The starting design is an 88-residue helical minibinder against a bacterial protein containing a putative pyridoxamine 5'-phosphate oxidase domain.

Target sequence: MLNSEIEKIVRGYINSTLHLSLATVSNNRPWVCEVHFAYDKSLNLYFISKHSTRHAQEIFTNSNVAGNIIKQHEKDELPAGIYFEGTATKIMASNAEVELYSQGTGRDIEMVHHWLDDKQNPSSMFRILVKNWAIFGNFDGKGMNKYQLGWSE

Starting binder: GNAKLVDALLAQDQAHLNELADYLLKNAKDKKEVEKQVALMRQLMKAFKKQLKKMAKKGASQAEIFEAVDSFDDKMSKVYNKGEKYAR

In silico complex, binder last:
């Protein structure tokens, strides 16, 4: 499968879903949560979380993350989805990134500003720089397969 | 202690600042105004590094560190947003 074909499938899953499952790690112990996300043209992923959440606390000292984006399928369909790994970091969200998040998640932009401006229980925007994508599914009727798309930094 | 946390947070913010500054400089419509805003961003970062390292030395709690981080992120975003008006 060509890299351009793999990327098209990844973009299809990202565009059709609103949540990702995010895995974080601290002290050799994994954790998993669900976050709403937006994405940019380079397939960077964005989410907002309170600093007090376990995944945010873990990201602050260990940027290594993995996750998946799975579309629920009907009982008689073969499974398909994507996995990813990369680095997540807190960012200083610009107006452009706030707009990106609001449009991608459907959240009202004033609500997004309110979350980021909350002094009582502060939140930040996080960006995932994806290093590797893996896709799985029954592509072109050739049976279940897994393909990878990655770029090194 | 919290010295390791502070070092990680500062490294992340410095890397993100470099990306934001590079974007503004590459896309500057008013190069002089963009350069002024980038200089302010760098001044804010330098002061923030000094503040956070001092807090870590004095045994500041994680909650105190994150309050400082949140306040800094807000200030930096405002400076960047002004710079962006002179870019694109």
């Amino acid at each position: 499968m060509l890299n351009s074909e793999i990327e098209k499938i990844v973009r299809g899953y990202i565009n059709s879903t609103l949540h990702l499952s995010l895995a974080t790690v601290s002290n050799n112990r994994p954790w998993v949560c669900e976050v709403h996300f937006a994405y940019d043209k380079s397939l960077n992923l964005y989410f907002i979380s309170k600093h007090s959440t376990r995944h945010a606390q873990e990201i602050f000292t260990n940027s290594n993350v993995a996750g998946n984006i799975i579309k629920q399928h009907e009982k008689d369909e073969l499974p398909a989805g994507i996995y990813f790994e990369g680095t997540a970091t807190k960012i200083m969200a610009s107006n452009a990134e706030v707009e990106l998040y609001s449009q991608g998640t459907g959240r009202d932009i004033e609500m997004v500003h309110h979350w980021l401006d909350d002094k009582q229980n502060p939140s930040s925007m996080f960006r995932i720089l994806v290093k590797n994508w893996a896709i799985f599914g029954n592509f072109d009727g050739k049976g279940m397969n897994k393909y990878q798309l990655g770029w090194s930094e | 202690g919290n010295a390791k946390l502070v070092d990680a947070l500062l490294a992340q913010d410095q890397a993100h600042l470099n990306e934001l500054a590079d974007y503004l400089l590459k896309n500057a419509k008013d190069k002089k105004e963009v350069e002024k805003q980038v200089a302010l961003m760098r001044q804010l970062m330098k002061a923030f590094k000094k503040q956070l390292k001092k807090m870590a030395k004095k045994g500041a709690s994680q909650a105190e560190i994150f309050e400082a981080v949140d306040s800094f992120d807000d200030k930096m975003s405002k400076v960047y947003n002004k710079g962006e008006k002179y870019a694109r």

The binder sits on the target through helices 1 and 3. Its L9 and F66 lie against target F60, its D13 and D73 form salt bridges with target K90, and its E19 pairs with target R127. Side chains from both helices surround target M92. Every structure here, and every gain, loss or tie, is a computed estimate rather than a measurement. Each round starts from the best design so far, the incumbent.

## Round 1

The L17Y/F66I/S77Q/E84W variant should bind far less tightly than the starting design. On helix 3, it shrinks the side chain resting on target F60 and replaces the serine bonded to the backbone of target A93. It also puts large aromatics at two positions that only graze the target. No reliable bound structure emerges, so the cause stays open.

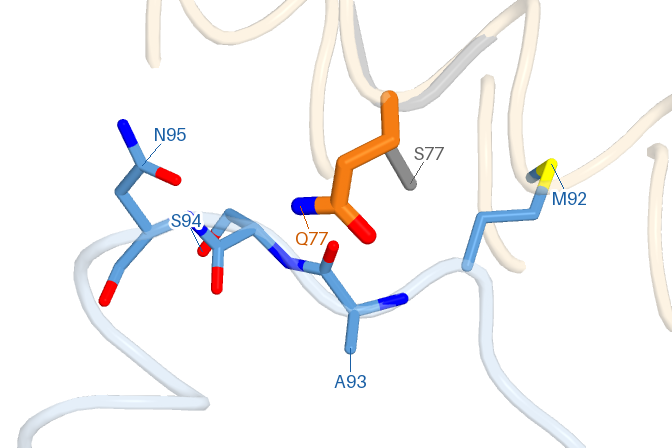
S77Q overlaid on the earlier pose near target M92, A93, S94 and N95, with the old side chain gray, the new one orange and target residues blue. The close-ups each come from a single predicted structure, whose polar contacts are dashed; the description keeps to bonds found in a majority of the models.

## Round 2

Q12W/D13L/L17F/D73M likely makes the binder far looser than the incumbent. Both acids paired with target K90 become hydrophobic, and the glutamine bonded to the backbone of target F60 becomes tryptophan. The variant cannot be placed with confidence. Leaving the lysine without its charge partners is a plausible cause, though nothing isolates it.

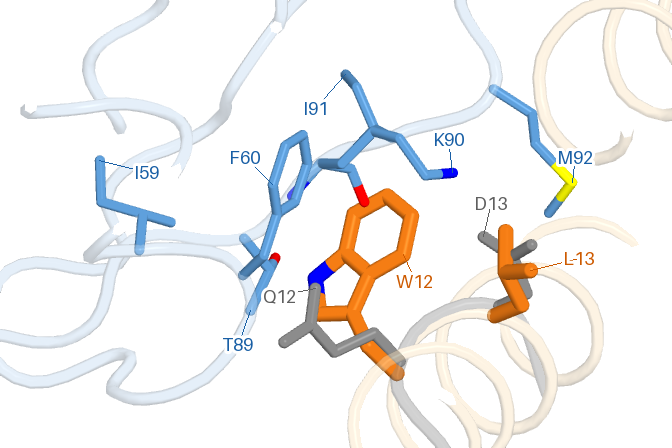
Q12W and D13L overlaid on the earlier pose, near target F60, T89, K90 and M92.

## Round 3

Once Q37K/S77L is made, the binder is predicted to grip more tightly, and this becomes the incumbent. Position 77 trades its backbone hydrogen bond for leucine packing along the target loop at M92, A93 and S94. Position 37, on helix 2, has no lasting contact either way, so the leucine is the likelier contributor. Elsewhere, binder Q62 gains a hydrogen bond to target Q57, while binder F72 and Y80 lose packing.

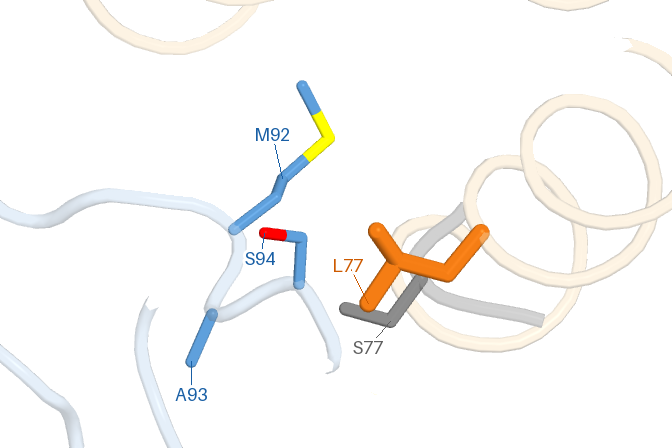
S77L beside target M92, A93 and S94.

## Round 4

As for H16N, expect binding much like the incumbent's. On helix 1, asparagine does what histidine does, lying against target I91 and M92 and hydrogen bonding to the latter's backbone. The ring seems dispensable, but with no gain, H16 stays.

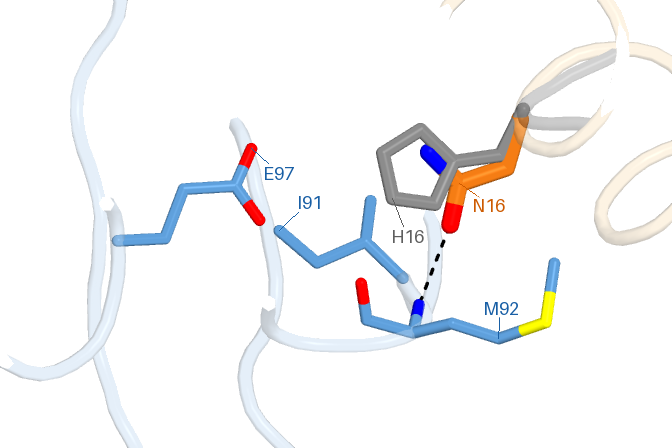
H16N with target I91, M92 and E97.

## Round 5

The M76V variant should bind more tightly than the incumbent, and it carries forward. This helix 3 position touches target M92 before and after, while binder D13 loses its packing there. A compact side chain may fit better against the target methionine, but the contacts do not explain the gain.

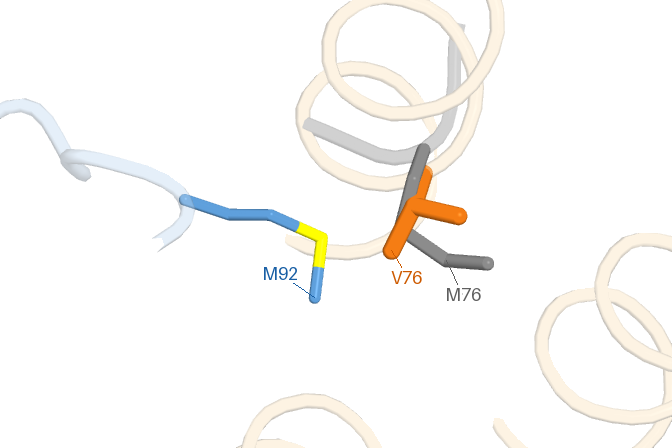
M76V next to target M92.

## Round 6

D73L/V76W likely gives a far looser binder than the incumbent. On helix 3, leucine cannot keep D73's salt bridge to target K90, and tryptophan needs much more room than valine beside target M92. Either could be responsible, and there is no dependable pose to tell them apart.

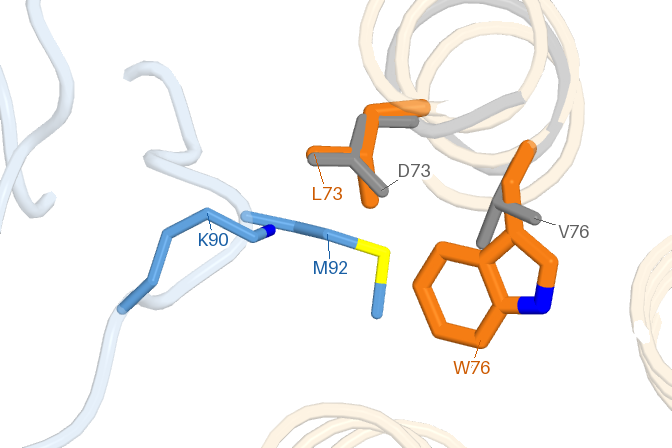
D73L and V76W overlaid on the earlier pose, with target K90 and M92.

## Round 7

With H16M/L77F in place, the predicted grip is far looser than the incumbent's. Methionine lacks the polar group that binder H16 offers the backbone of target M92, and phenylalanine may be too bulky for the leucine's place along that loop. Both explanations are inferences, since the variant's placement is uncertain.

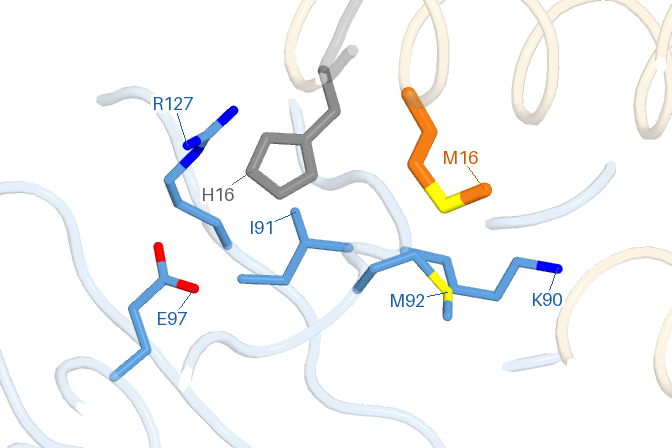
H16M near target I91, M92, E97 and R127.

## Round 8

For L5I/H16R/Y80N/N81Q, the prediction is about level with the incumbent, which stays. Binder R16 keeps histidine's contacts and adds a salt bridge to target E97, but also approaches the positive target R127, so the effects may cancel. Binder I5 still meets target F60 and T61. Near the end of helix 3, N80 has no steady partner and Q81 hydrogen bonds to target N95.

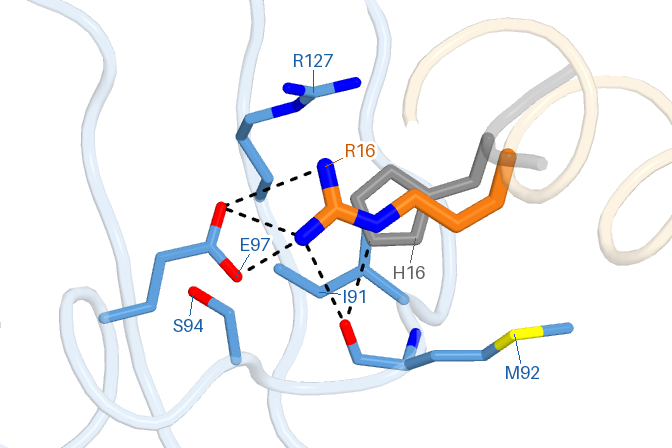
H16R among target I91, M92, E97 and R127.

## Round 9

The A8G/L20M variant should bind far more tightly, and it takes over as incumbent. Both positions are on helix 1. Where L20 only brushes target M92, the longer, flexible methionine packs against it. Glycine removes a methyl group near target F60 and T61, perhaps letting the helix settle differently. Binder Q12 shifts a backbone hydrogen bond from target F60 to I59, and binder D13 regains target M92. Neither substitution is tested alone.

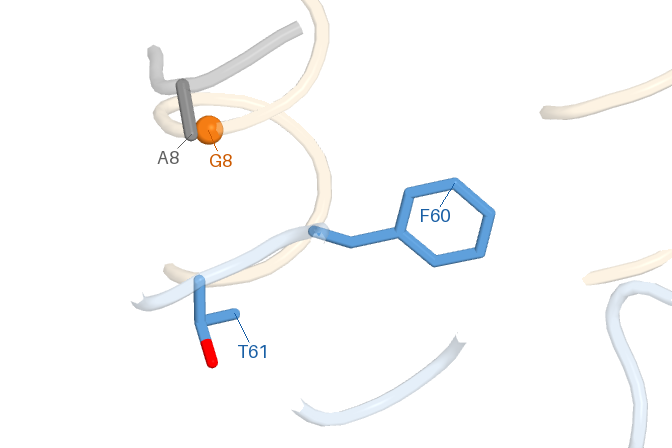
A8G opposite target F60 and T61.

## Round 10

N81E likely makes the binder neither tighter nor looser, and is not kept. In the incumbent, this late helix 3 asparagine has no persistent contact, and glutamate only skims target N95, so the new charge apparently has little to act on.

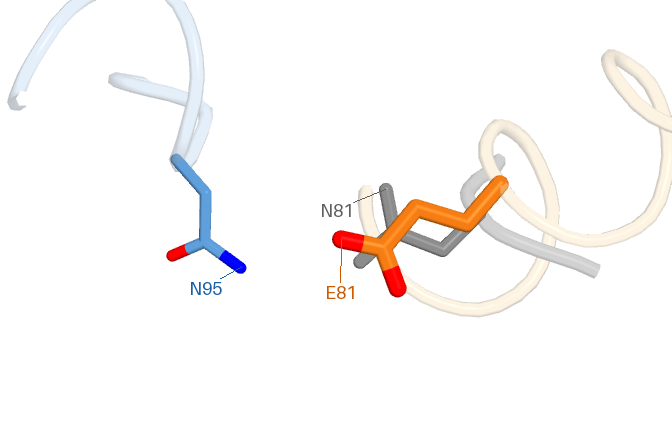
N81E near target N95.

## Round 11

Once Q12N is made, the binder is expected to grip more loosely than the incumbent. From helix 1, glutamine hydrogen bonds to the backbones of both target I59 and K90. Asparagine, a methylene shorter, keeps only the K90 bond and moves its packing from target T89 to K90. Binder L9 and L77 also lose some packing. In this background, the extra reach seems useful.

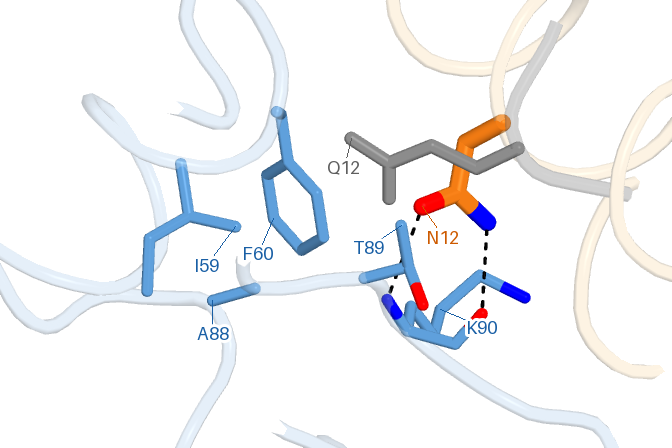
Q12N with target I59, F60, T89 and K90.

## Round 12

As for L52M, predicted binding is about the same as the incumbent's. This helix 2 position makes no sustained target contact with either side chain, which fits the tie. Leucine stays.

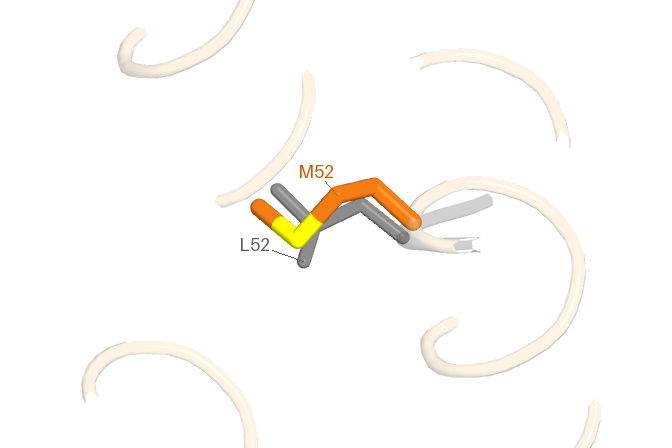
L52M, with no target residue close enough to draw.

## Round 13

The L77I variant should bind less tightly than the incumbent. Both isomers lie along target M92, A93 and S94, so the contacts offer no explanation. Isoleucine branches closer to the backbone, which may suit helix 3 or the loop's surface less well.

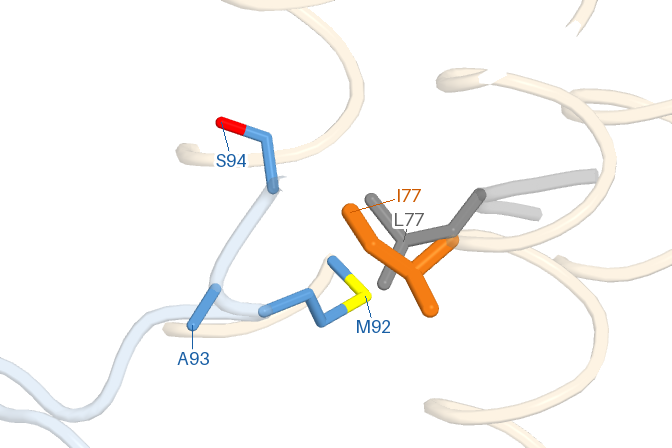
L77I along target M92, A93 and S94.

## Round 14

Q12N/Q62K/E67Q/D70A likely makes a tighter binder, and the whole set carries forward. Early in helix 3, K62 keeps the hydrogen bond to target Q57, Q67 gains one to the backbone of target Q120, and A70 rests on target P122. Binder F66 extends its packing to target Q57 and P122, although binder L77 now touches only target M92.

Q12N alone is unfavorable on the same incumbent, so the benefit presumably depends on the helix 3 group. Removing two acids may let that stretch sit more snugly against the proline.

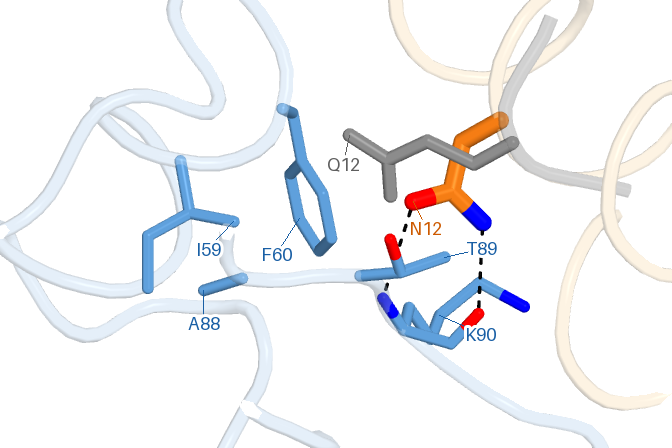
Q12N amid target I59, F60, A88, T89 and K90.

## Round 15

After Q67R, the modelled grip is about as tight as the incumbent's. This helix 3 position gives up its hydrogen bond to the backbone of target Q120 and instead lies against target K119. The trade looks even, and Q67 stays.

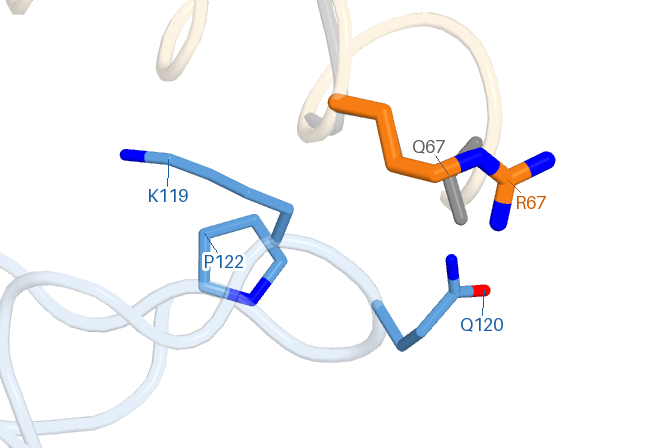
Q67R beside target K119, Q120 and P122.

## Round 16

For E19D/K62R/F66W/A70V, expect looser binding than the incumbent's. Binder D19 and R62 preserve their links to target R127 and Q57, respectively. Tryptophan loses phenylalanine's contact with target S52, valine adds one with target K119, and binder Q67 loses its hydrogen bond. Extra bulk on neighboring helix turns may disturb the fit, though no single substitution can be blamed.

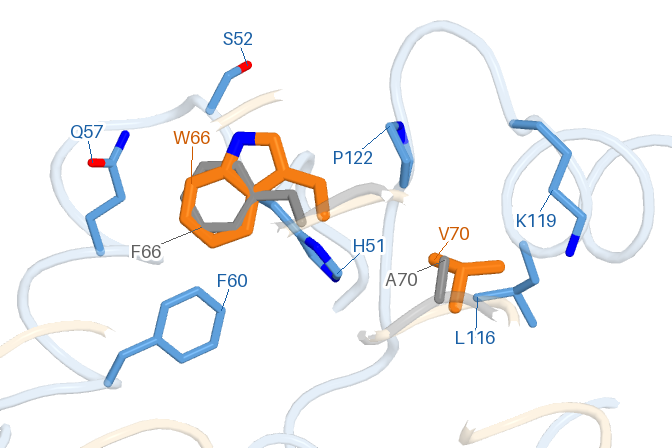
F66W and A70V with target H51, S52, Q57, F60, K119 and P122.

## Round 17

The F66L/L77E variant should bind far less tightly than the incumbent. Binder F66 spans target H51, S52, Q57, F60 and P122, whereas leucine reaches only H51 and F60. Binder E77 gains a hydrogen bond to the backbone of target A93, but brings a charge against the nonpolar target M92. Lost ring packing and the cost of dehydrating an acid could each outweigh the new contacts along helix 3.

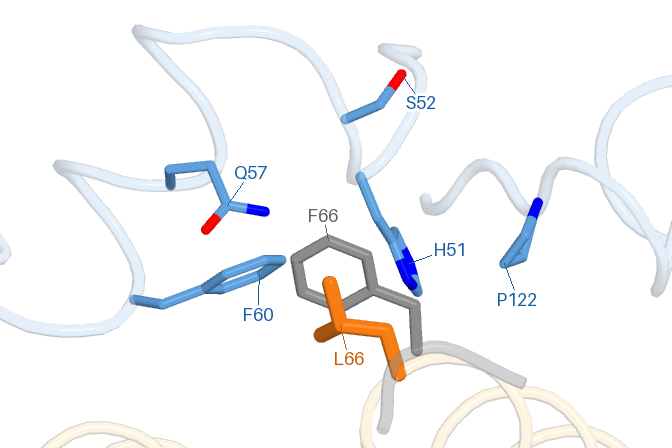
F66L facing target H51, S52, Q57, F60 and P122.

## Round 18

V69E/Y80A likely leaves binding neither tighter nor looser, so the incumbent stands. On helix 3, E69 keeps the packing against target K90, adds a salt bridge to it and touches target H51. Alanine removes a tyrosine that only grazes target S94. The lysine already has binder D13 and D73 as partners, so another acid may add little.

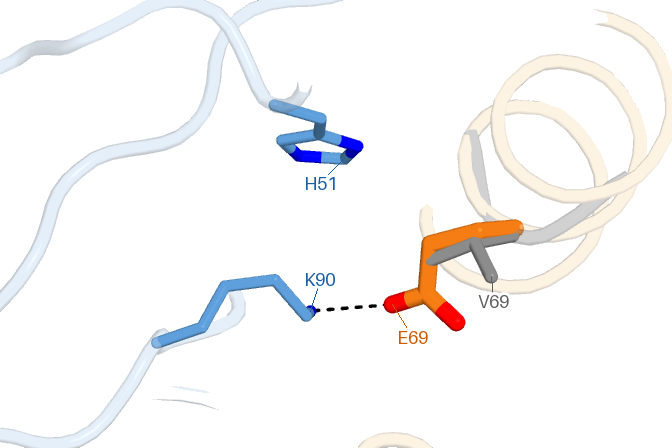
V69E with target H51 and K90.

## The resulting design

The best design overall comes from round 14 and carries A8G/Q12N/L20M/Q37K/Q62K/E67Q/D70A/M76V/S77L. It is predicted to bind far more tightly than the start, with a confidently modelled interface.

Final binder: GNAKLVDGLLANDQAHLNEMADYLLKNAKDKKEVEKKVALMRQLMKAFKKQLKKMAKKGASKAEIFQAVASFDDKVLKVYNKGEKYAR

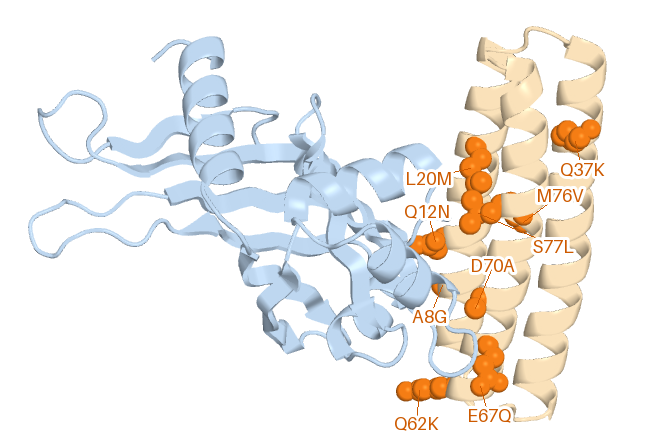
The whole final complex, with the target pale blue, the binder pale orange and side chains that differ from the start as orange spheres.

The predictions favor moderately sized hydrophobic side chains around target M92: methionine at binder position 20, valine at 76 and leucine, rather than isoleucine, at 77. Around target F60 and P122, they favor binder L5, L9 and F66, with small residues at 8 and 70, though those two arrive only alongside other substitutions.

The favored polar arrangement keeps binder D13 and D73 on target K90 and binder E19 on target R127. Binder position 16 suits a side chain that hydrogen bonds to the backbone of target M92, such as histidine or asparagine. Shortening binder Q12 on its own is unfavorable, while the substitutions tried at 52 and 81 bring no gain.

The combinations to avoid, by these predictions, strip acids from around target K90, crowd target M92 with aromatics or replace binder F66. Designs that add salt bridges show no predicted advantage, so the better prospect is close packing that preserves the existing charge pairs.